Mutations in a minibinder designed against the repressor NadR

The target was the transcription repressor NadR from Bacillota.

Target sequence: MMSEERRRLLIEKLERSDTPIIGSELAELFDVTRQVIVQDIAIIRASGVPVIATSSGYTLKKQIANNRLLRTIVSKHDGFNRMEEELRIIVEYGGKIIDVIVEHPIYGEIVGVLNIETQADVDHFVSKIQNTAAKPLSILTHGDHIHTIEVPSEKIYQLILKELSDKDFID

Starting binder sequence: SDDDKYTTQIFDYEFIYKNGIRIEIRIVIVLDKDGKGFADVDIWVLDGDEVLLYLNFIKPIHNDQDIVDLFKSLLQ

A model of the two together, with the target as the first chain:
Amino acid sequence: MMSEERRRLLIEKLERSDTPIIGSELAELFDVTRQVIVQDIAIIRASGVPVIATSSGYTLKKQIANNRLLRTIVSKHDGFNRMEEELRIIVEYGGKIIDVIVEHPIYGEIVGVLNIETQADVDHFVSKIQNTAAKPLSILTHGDHIHTIEVPSEKIYQLILKELSDKDFID
Amino acid sequence: SDDDKYTTQIFDYEFIYKNGIRIEIRIVIVLDKDGKGFADVDIWVLDGDEVLLYLNFIKPIHNDQDIVDLFKSLLQ
Repeated sequence: MMSEERRRLLIEKLERSDTPIIGSELAELFDVTRQVIVQDIAIIRASGVPVIATSSGYTLKKQIANNRLLRTIVSKHDGFNRMEEELRIIVEYGGKIIDVIVEHPIYGEIVGVLNIETQADVDHFVSKIQNTAAKPLSILTHGDHIHTIEVPSEKIYQLILKELSDKDFID
Repeated sequence: SDDDKYTTQIFDYEFIYKNGIRIEIRIVIVLDKDGKGFADVDIWVLDGDEVLLYLNFIKPIHNDQDIVDLFKSLLQ
């Protein structure tokens, strides 16, 4: 099987799966080494396909659930304190942060996945991340941030936008 | 790889912090015969079994200095 055909079938397998698939299982399925699967995933990502590496294996970033109201917020962050404030506003109105895309001046487009729904989730995330002082985490404090949030209603989304605008998080 | 024109190197790092956080970084360098290609970088921020944050980006690689700069930016 040619490598480009294998990558196409790999994408199809991930699209059809309801659960993540571990790299060793993909390697067995396609009769290749795990290292070939890692290379395939890298090439697939470079082509623009949003493969997520979870602790349970590879999956595609799910964009839409039929019963979910998803909206985007484009904001600028100038530090962890501003990021914390934005997250708290969103969750205070009952919003849930699903993912983030960071337009970073050095690294380009960074895809982030997080699951923040409650004030306790914000407390946990911020306290753990802020106190870690790891250099790779500085990417969270730079660039423009595009958040995908789940909101209970359009009215709640507009209230979130209003408060974020009043506090200069968005234009 | 089988019929691919690329070579691939995989680098895995784990950092353990006093607050119980672990950060796992995988850097996958994919290069053609001219030494050009990209890096696929995964970062997992873990608290026990929970992934608090997952990040991924692709960074173009034009020369060896780009690789050096990438590793310094992530690991230093």

All structures and outcomes were computed rather than measured, with each change in binding reflecting how a predictive model judged the variant's interface.

1. Leu55→Thr altered a residue in the binder's fourth strand that lay against target Ile110 and Ile139. The mutation was predicted to be tolerated, and the starting design remained the running best. Threonine exchanged those nonpolar contacts for a hydrogen bond to the backbone of target Val111, which may have compensated, although binder Asn56 and Lys59 lost hydrogen bonds to the target backbone.

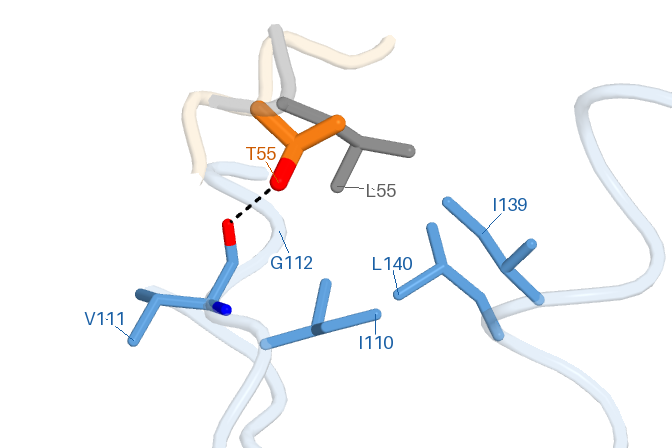
Leu55→Thr, with the old side chain gray, the new one orange, and target residues including Ile110, Val111 and Ile139 blue. Only one of the repeated predictions is pictured each time, with dashes for its possible hydrogen bonds; only those that persist from model to model count as bonds in the text.

2. Leu53→Phe + Ile58→Thr changed the same strand, where Leu53 had touched target Leu140 and Ile58 had touched target Arg45 and Ala46. Predicted to be damaging, the pair was dropped. The phenylalanine additionally reached target Leu114, Phe125, Ile129 and Leu137, whereas the threonine kept only Ala46. Either crowding by the ring or lost packing against target Arg45 could have been responsible.

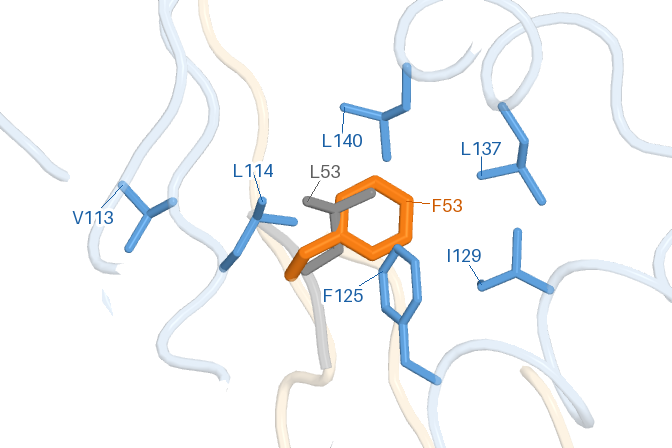
Leu53→Phe among target Leu114, Phe125, Ile129, Leu137 and Leu140.

3. Gln76→Tyr replaced the binder's C-terminal residue, which grazed target Lys135. The prediction was neutral, and the running best stood. Tyrosine made the same marginal contact, suggesting that this position offered a ring little to rest on.

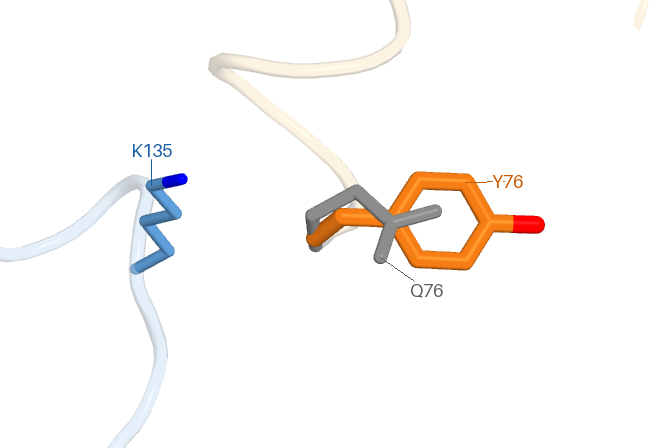
Gln76→Tyr beside target Lys135.

4. Ser1→Ala removed a hydroxyl at the binder's N-terminus, which brushed target Val36 and Gln39. It was predicted to be tolerated but was not kept. Alanine had no persistent target contact, so the serine had probably contributed little.

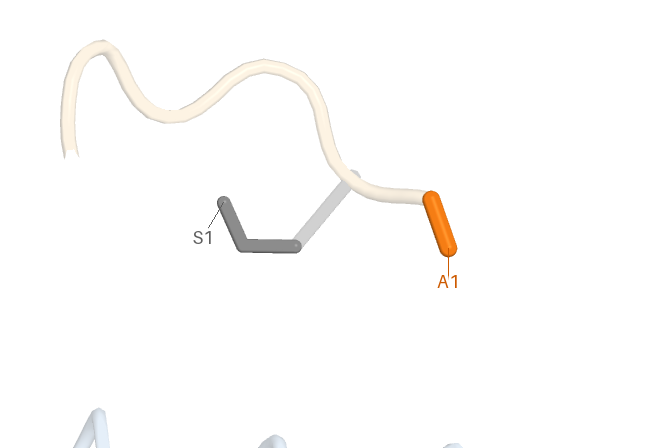
Ser1→Ala, with the old binder overlaid on the new pose and no target residue near enough to draw.

5. Phe57→Leu reduced a fourth-strand side chain resting on target Tyr107 and Ile110. Predicted binding was essentially unchanged, and phenylalanine stayed. Leucine met the same partners, implying that this patch accepted an aliphatic group about as readily as an aromatic one.

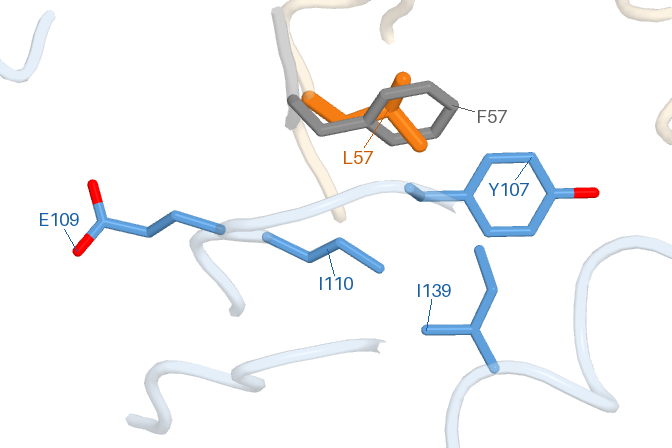
Phe57→Leu near target Tyr107, Glu109, Ile110 and Ile139.

6. Ile21→Val shortened a second-strand residue that leaned on target Lys128. The variant was predicted to be tolerated and did not displace the running best. Valine still reached the lysine, which probably sufficed, although binder Leu52 lost contact with target His124.

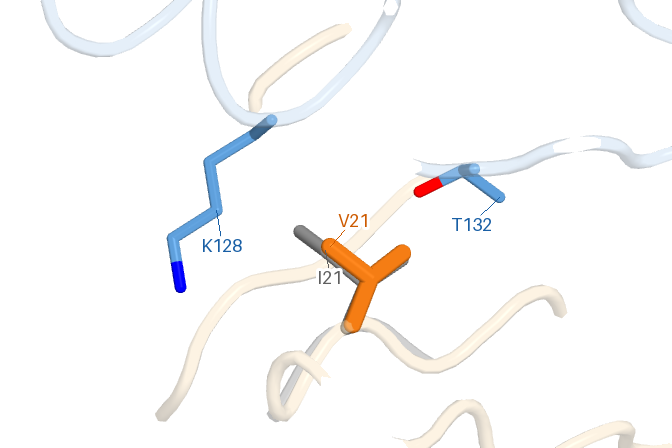
Ile21→Val beside target Lys128 and Thr132.

7. Arg26→Lys exchanged a second-strand residue whose positive charge sat near target Arg34. This was predicted to be advantageous and became the running best. Lysine remained near the like charge, and binder Ile10 lost contact with target Gln35, so the contacts offered no clear explanation. The smaller cationic group may have been easier to accommodate there.

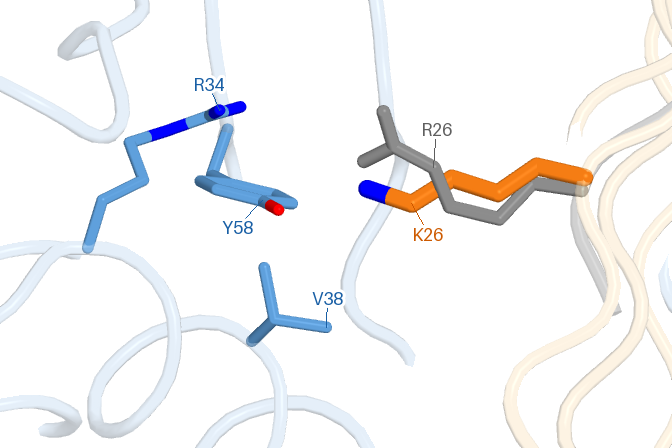
Arg26→Lys with target Arg34, Val38 and Tyr58.

8. Leu52→Ala truncated a fourth-strand residue lying along target Lys128. The predicted effect was severely damaging, and leucine was retained. Alanine still touched the lysine but presumably covered much less of its aliphatic stem. Elsewhere, binder Asp3 and Asp4 lost hydrogen bonds to target Ser3, and binder Asp3 paired with target Arg6 while nearing the like-charged target Asp40.

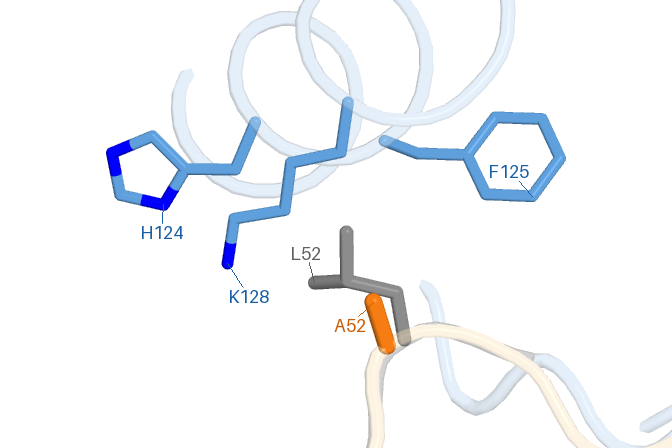
Leu52→Ala near target His124, Phe125 and Lys128.

9. Asp2→Ile made a loop residue nonpolar where it had only skimmed target Ser3, Arg6 and Val36. The variant was predicted to be damaging and was discarded. Isoleucine settled against target Val36 and Gln39, but binder Asp3 lost its hydrogen bond to the target Ser3 backbone, and binder Asp4 its links to target Arg7 and Gln39. These polar losses may have outweighed the new packing.

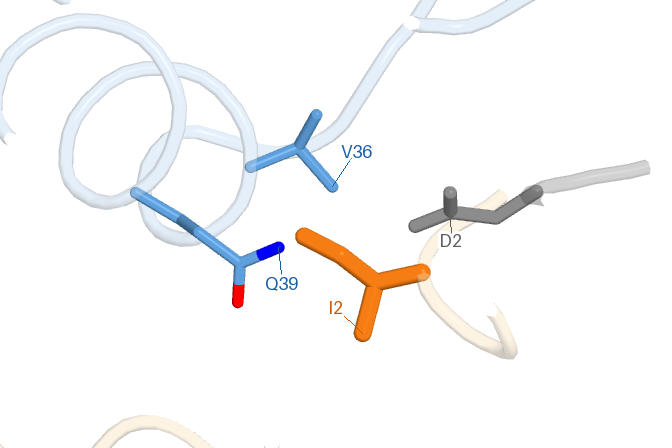
Asp2→Ile near target Val36 and Gln39, with the old binder overlaid on the new pose.

10. Tyr6→Thr removed a loop aromatic that rested on target Ile43. Predicted to be damaging, it was not carried forward. Threonine merely grazed target Gln39, and polar contacts around binder Asp3 and Asp4 were reshuffled. The side chain was probably too short to cover the target's isoleucine.

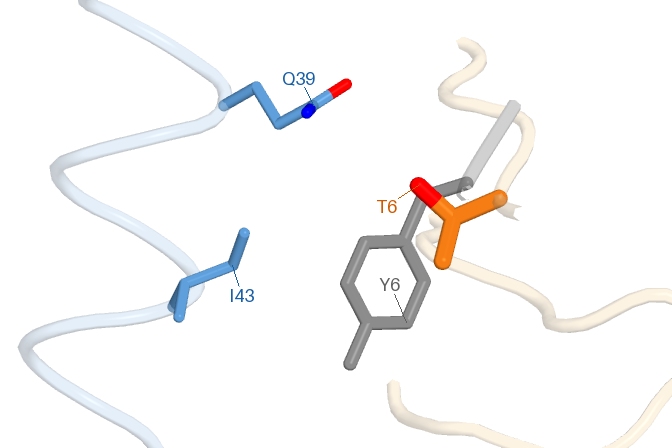
Tyr6→Thr beside target Gln39 and Ile43.

11. Ile23→Glu + Val30→Thr added polarity to the second strand, where Ile23 had contacted target Leu137 and Val30 had brushed target Ala42. The combination was predicted to be damaging, leaving the running best unchanged. Glutamate lay against target Pro136 instead, threonine stayed marginal, and binder Asn19 and Asp47 lost hydrogen bonding. A charge on a nonpolar patch was a plausible cause, but neither mutation was examined alone.

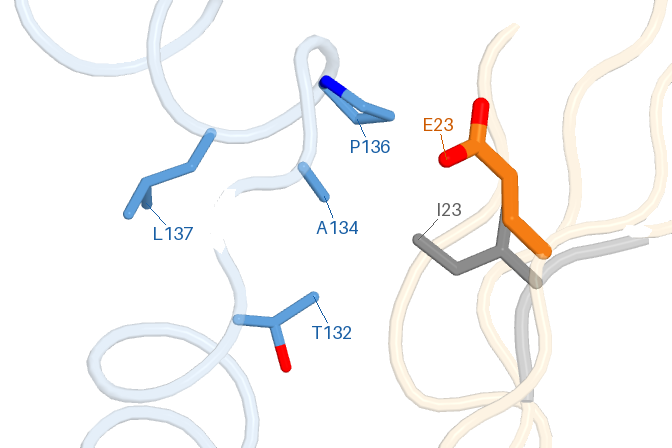
Ile23→Glu near target Thr132, Ala134, Pro136 and Leu137.

12. Thr7→Asn + Asn56→His changed a first-strand residue without lasting target contact and a fourth-strand residue that touched target Arg45 and paired backbones with target Val111. Together they were predicted to be advantageous, and both entered the running best. Contacts at these positions were unchanged, while binder Ile10 regained target Gln35. Histidine might have stacked better against the arginine, though the gain could not be assigned to either mutation.

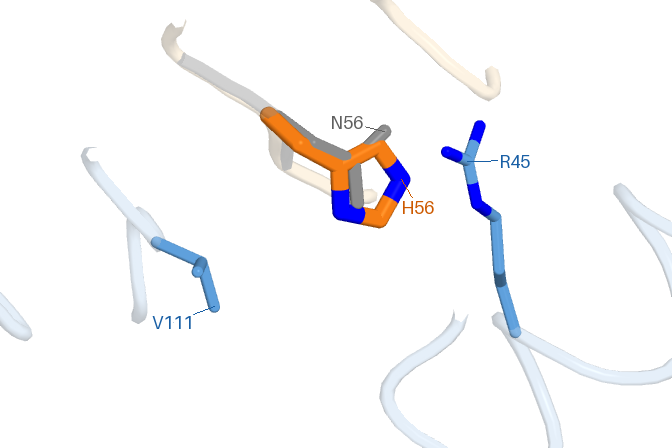
Asn56→His with target Arg45 and Val111.

13. Val28→Arg introduced a charge where the second strand met target Val38. The prediction marked it as damaging, so valine stayed. Arginine preserved that contact but approached target Arg45, and repulsion likely outweighed new hydrogen bonds from the binder backbone to target Gln39.

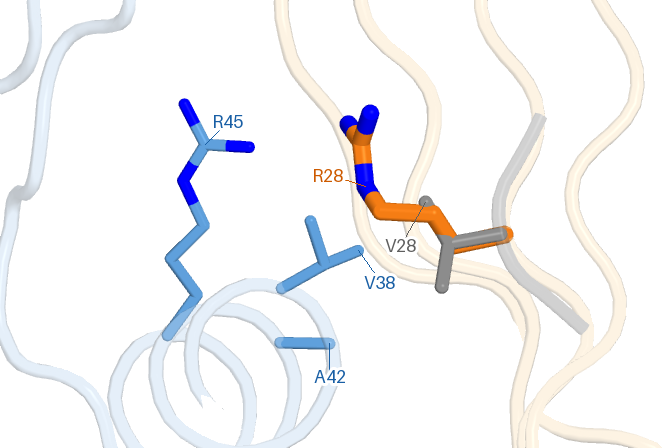
Val28→Arg near target Val38, Ala42 and Arg45.

14. Val51→Glu placed an acid at a fourth-strand position with no consistent target contact. It was predicted to be advantageous and was adopted. Glutamate only brushed target Ser55, too little to explain the gain; longer-range electrostatics or better solvation may have contributed.

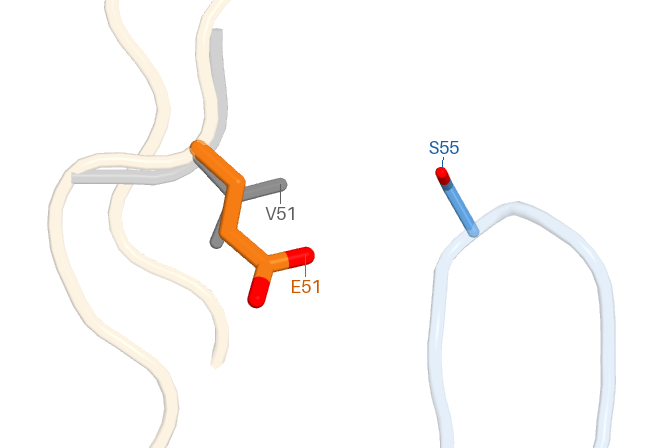
Val51→Glu beside target Ser55.

15. Val68→Lys changed a residue in the binder's helix that had no stable target partner. Predicted to be tolerated, it left the running best in place. Lysine likewise found no partner, which probably explained the neutral result, although binder Leu53 lost contact with target Phe125.

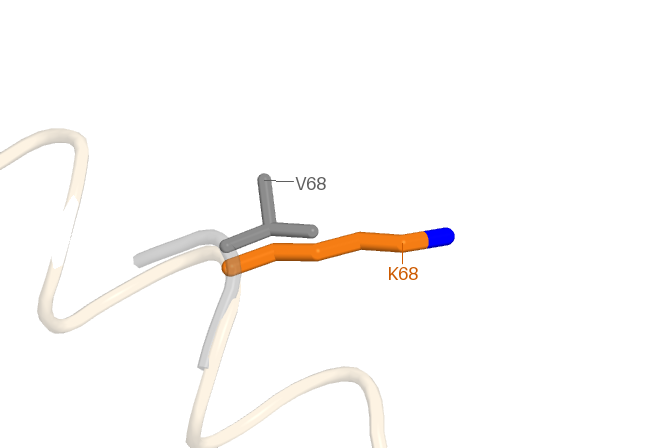
Val68→Lys, with no target residue close enough to draw.

16. Glu51→Lys reversed the charge of the binder residue that grazed target Ser55. This was predicted to be strongly damaging, and glutamate was kept. Lysine lightly touched target Thr54, and binder Leu53 lost target Phe125, as it also had in the tolerated variant 15. The order of glutamate, then valine, then lysine suggested a preference for negative charge that direct contacts did not explain.

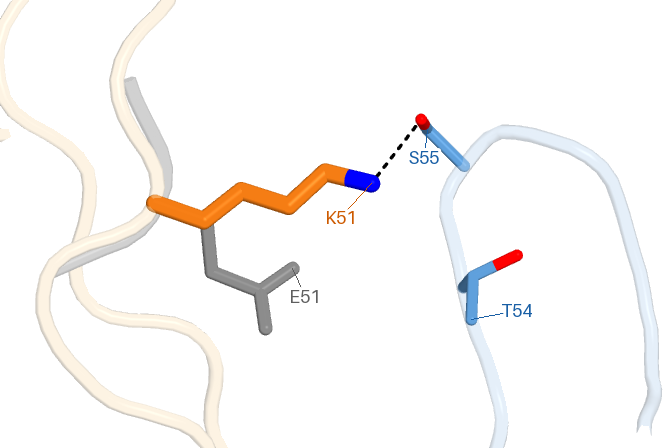
Glu51→Lys near target Thr54 and Ser55.

17. Asp42→Gln neutralized and lengthened a third-strand residue that formed a salt bridge with target Arg45. The mutation was predicted to be highly damaging and was rejected. Glutamine still touched and hydrogen-bonded to the arginine, but binder Tyr54 lost its own hydrogen bond to it and its packing against target Ala53. A neutral amide apparently could not replace the charge pair, which may also have organized its neighbors.

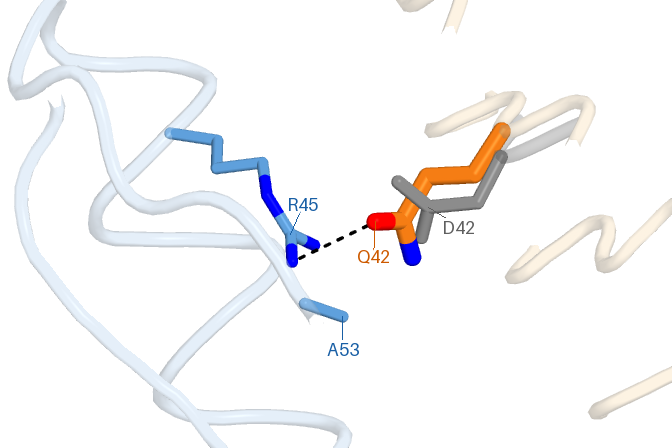
Asp42→Gln with target Arg45 and Ala53.

The best design overall carried Thr7→Asn + Arg26→Lys + Val51→Glu + Asn56→His. Its predicted binding was far better than that of the starting design, and its interface was modelled with confidence.

Final binder sequence: SDDDKYNTQIFDYEFIYKNGIRIEIKIVIVLDKDGKGFADVDIWVLDGDEELLYLHFIKPIHNDQDIVDLFKSLLQ

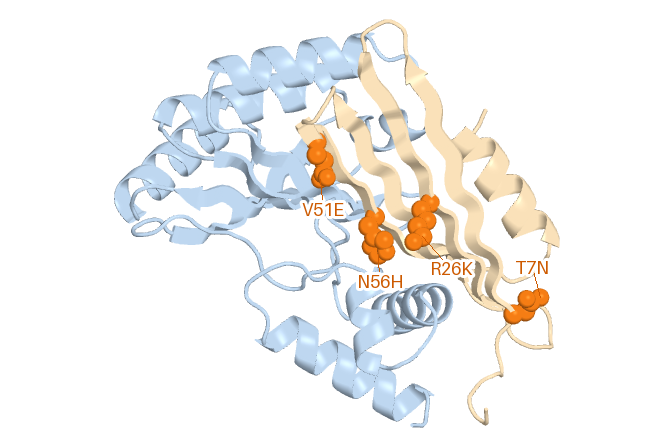
The final complex, with the target pale blue, the binder pale orange, and side chains that differ from the start as orange spheres.

The predictions favored a binder whose fourth strand paired with the backbone of target Val111 and Val113 through His56 and Tyr54. Binder Asp40 and Asp42 formed salt bridges with target Arg45, and position 42 strongly preferred the acid to glutamine. Binder position 51 did best with an acid, and position 26 with lysine rather than arginine; Asn7 and His56 were supported only as a pair.

Substantial hydrophobic side chains were favored at binder position 52, against target Lys128, and position 6, against target Ile43. Smaller residues were tolerated at binder positions 21, 55 and 57, while mutations at 1, 68 and 76 made little difference. The predictions argued against positive charge at binder positions 28 and 51 and against isoleucine at 2. On the weaker evidence of paired mutations, they also favored keeping binder Ile23, Val30, Leu53 and Ile58 aliphatic.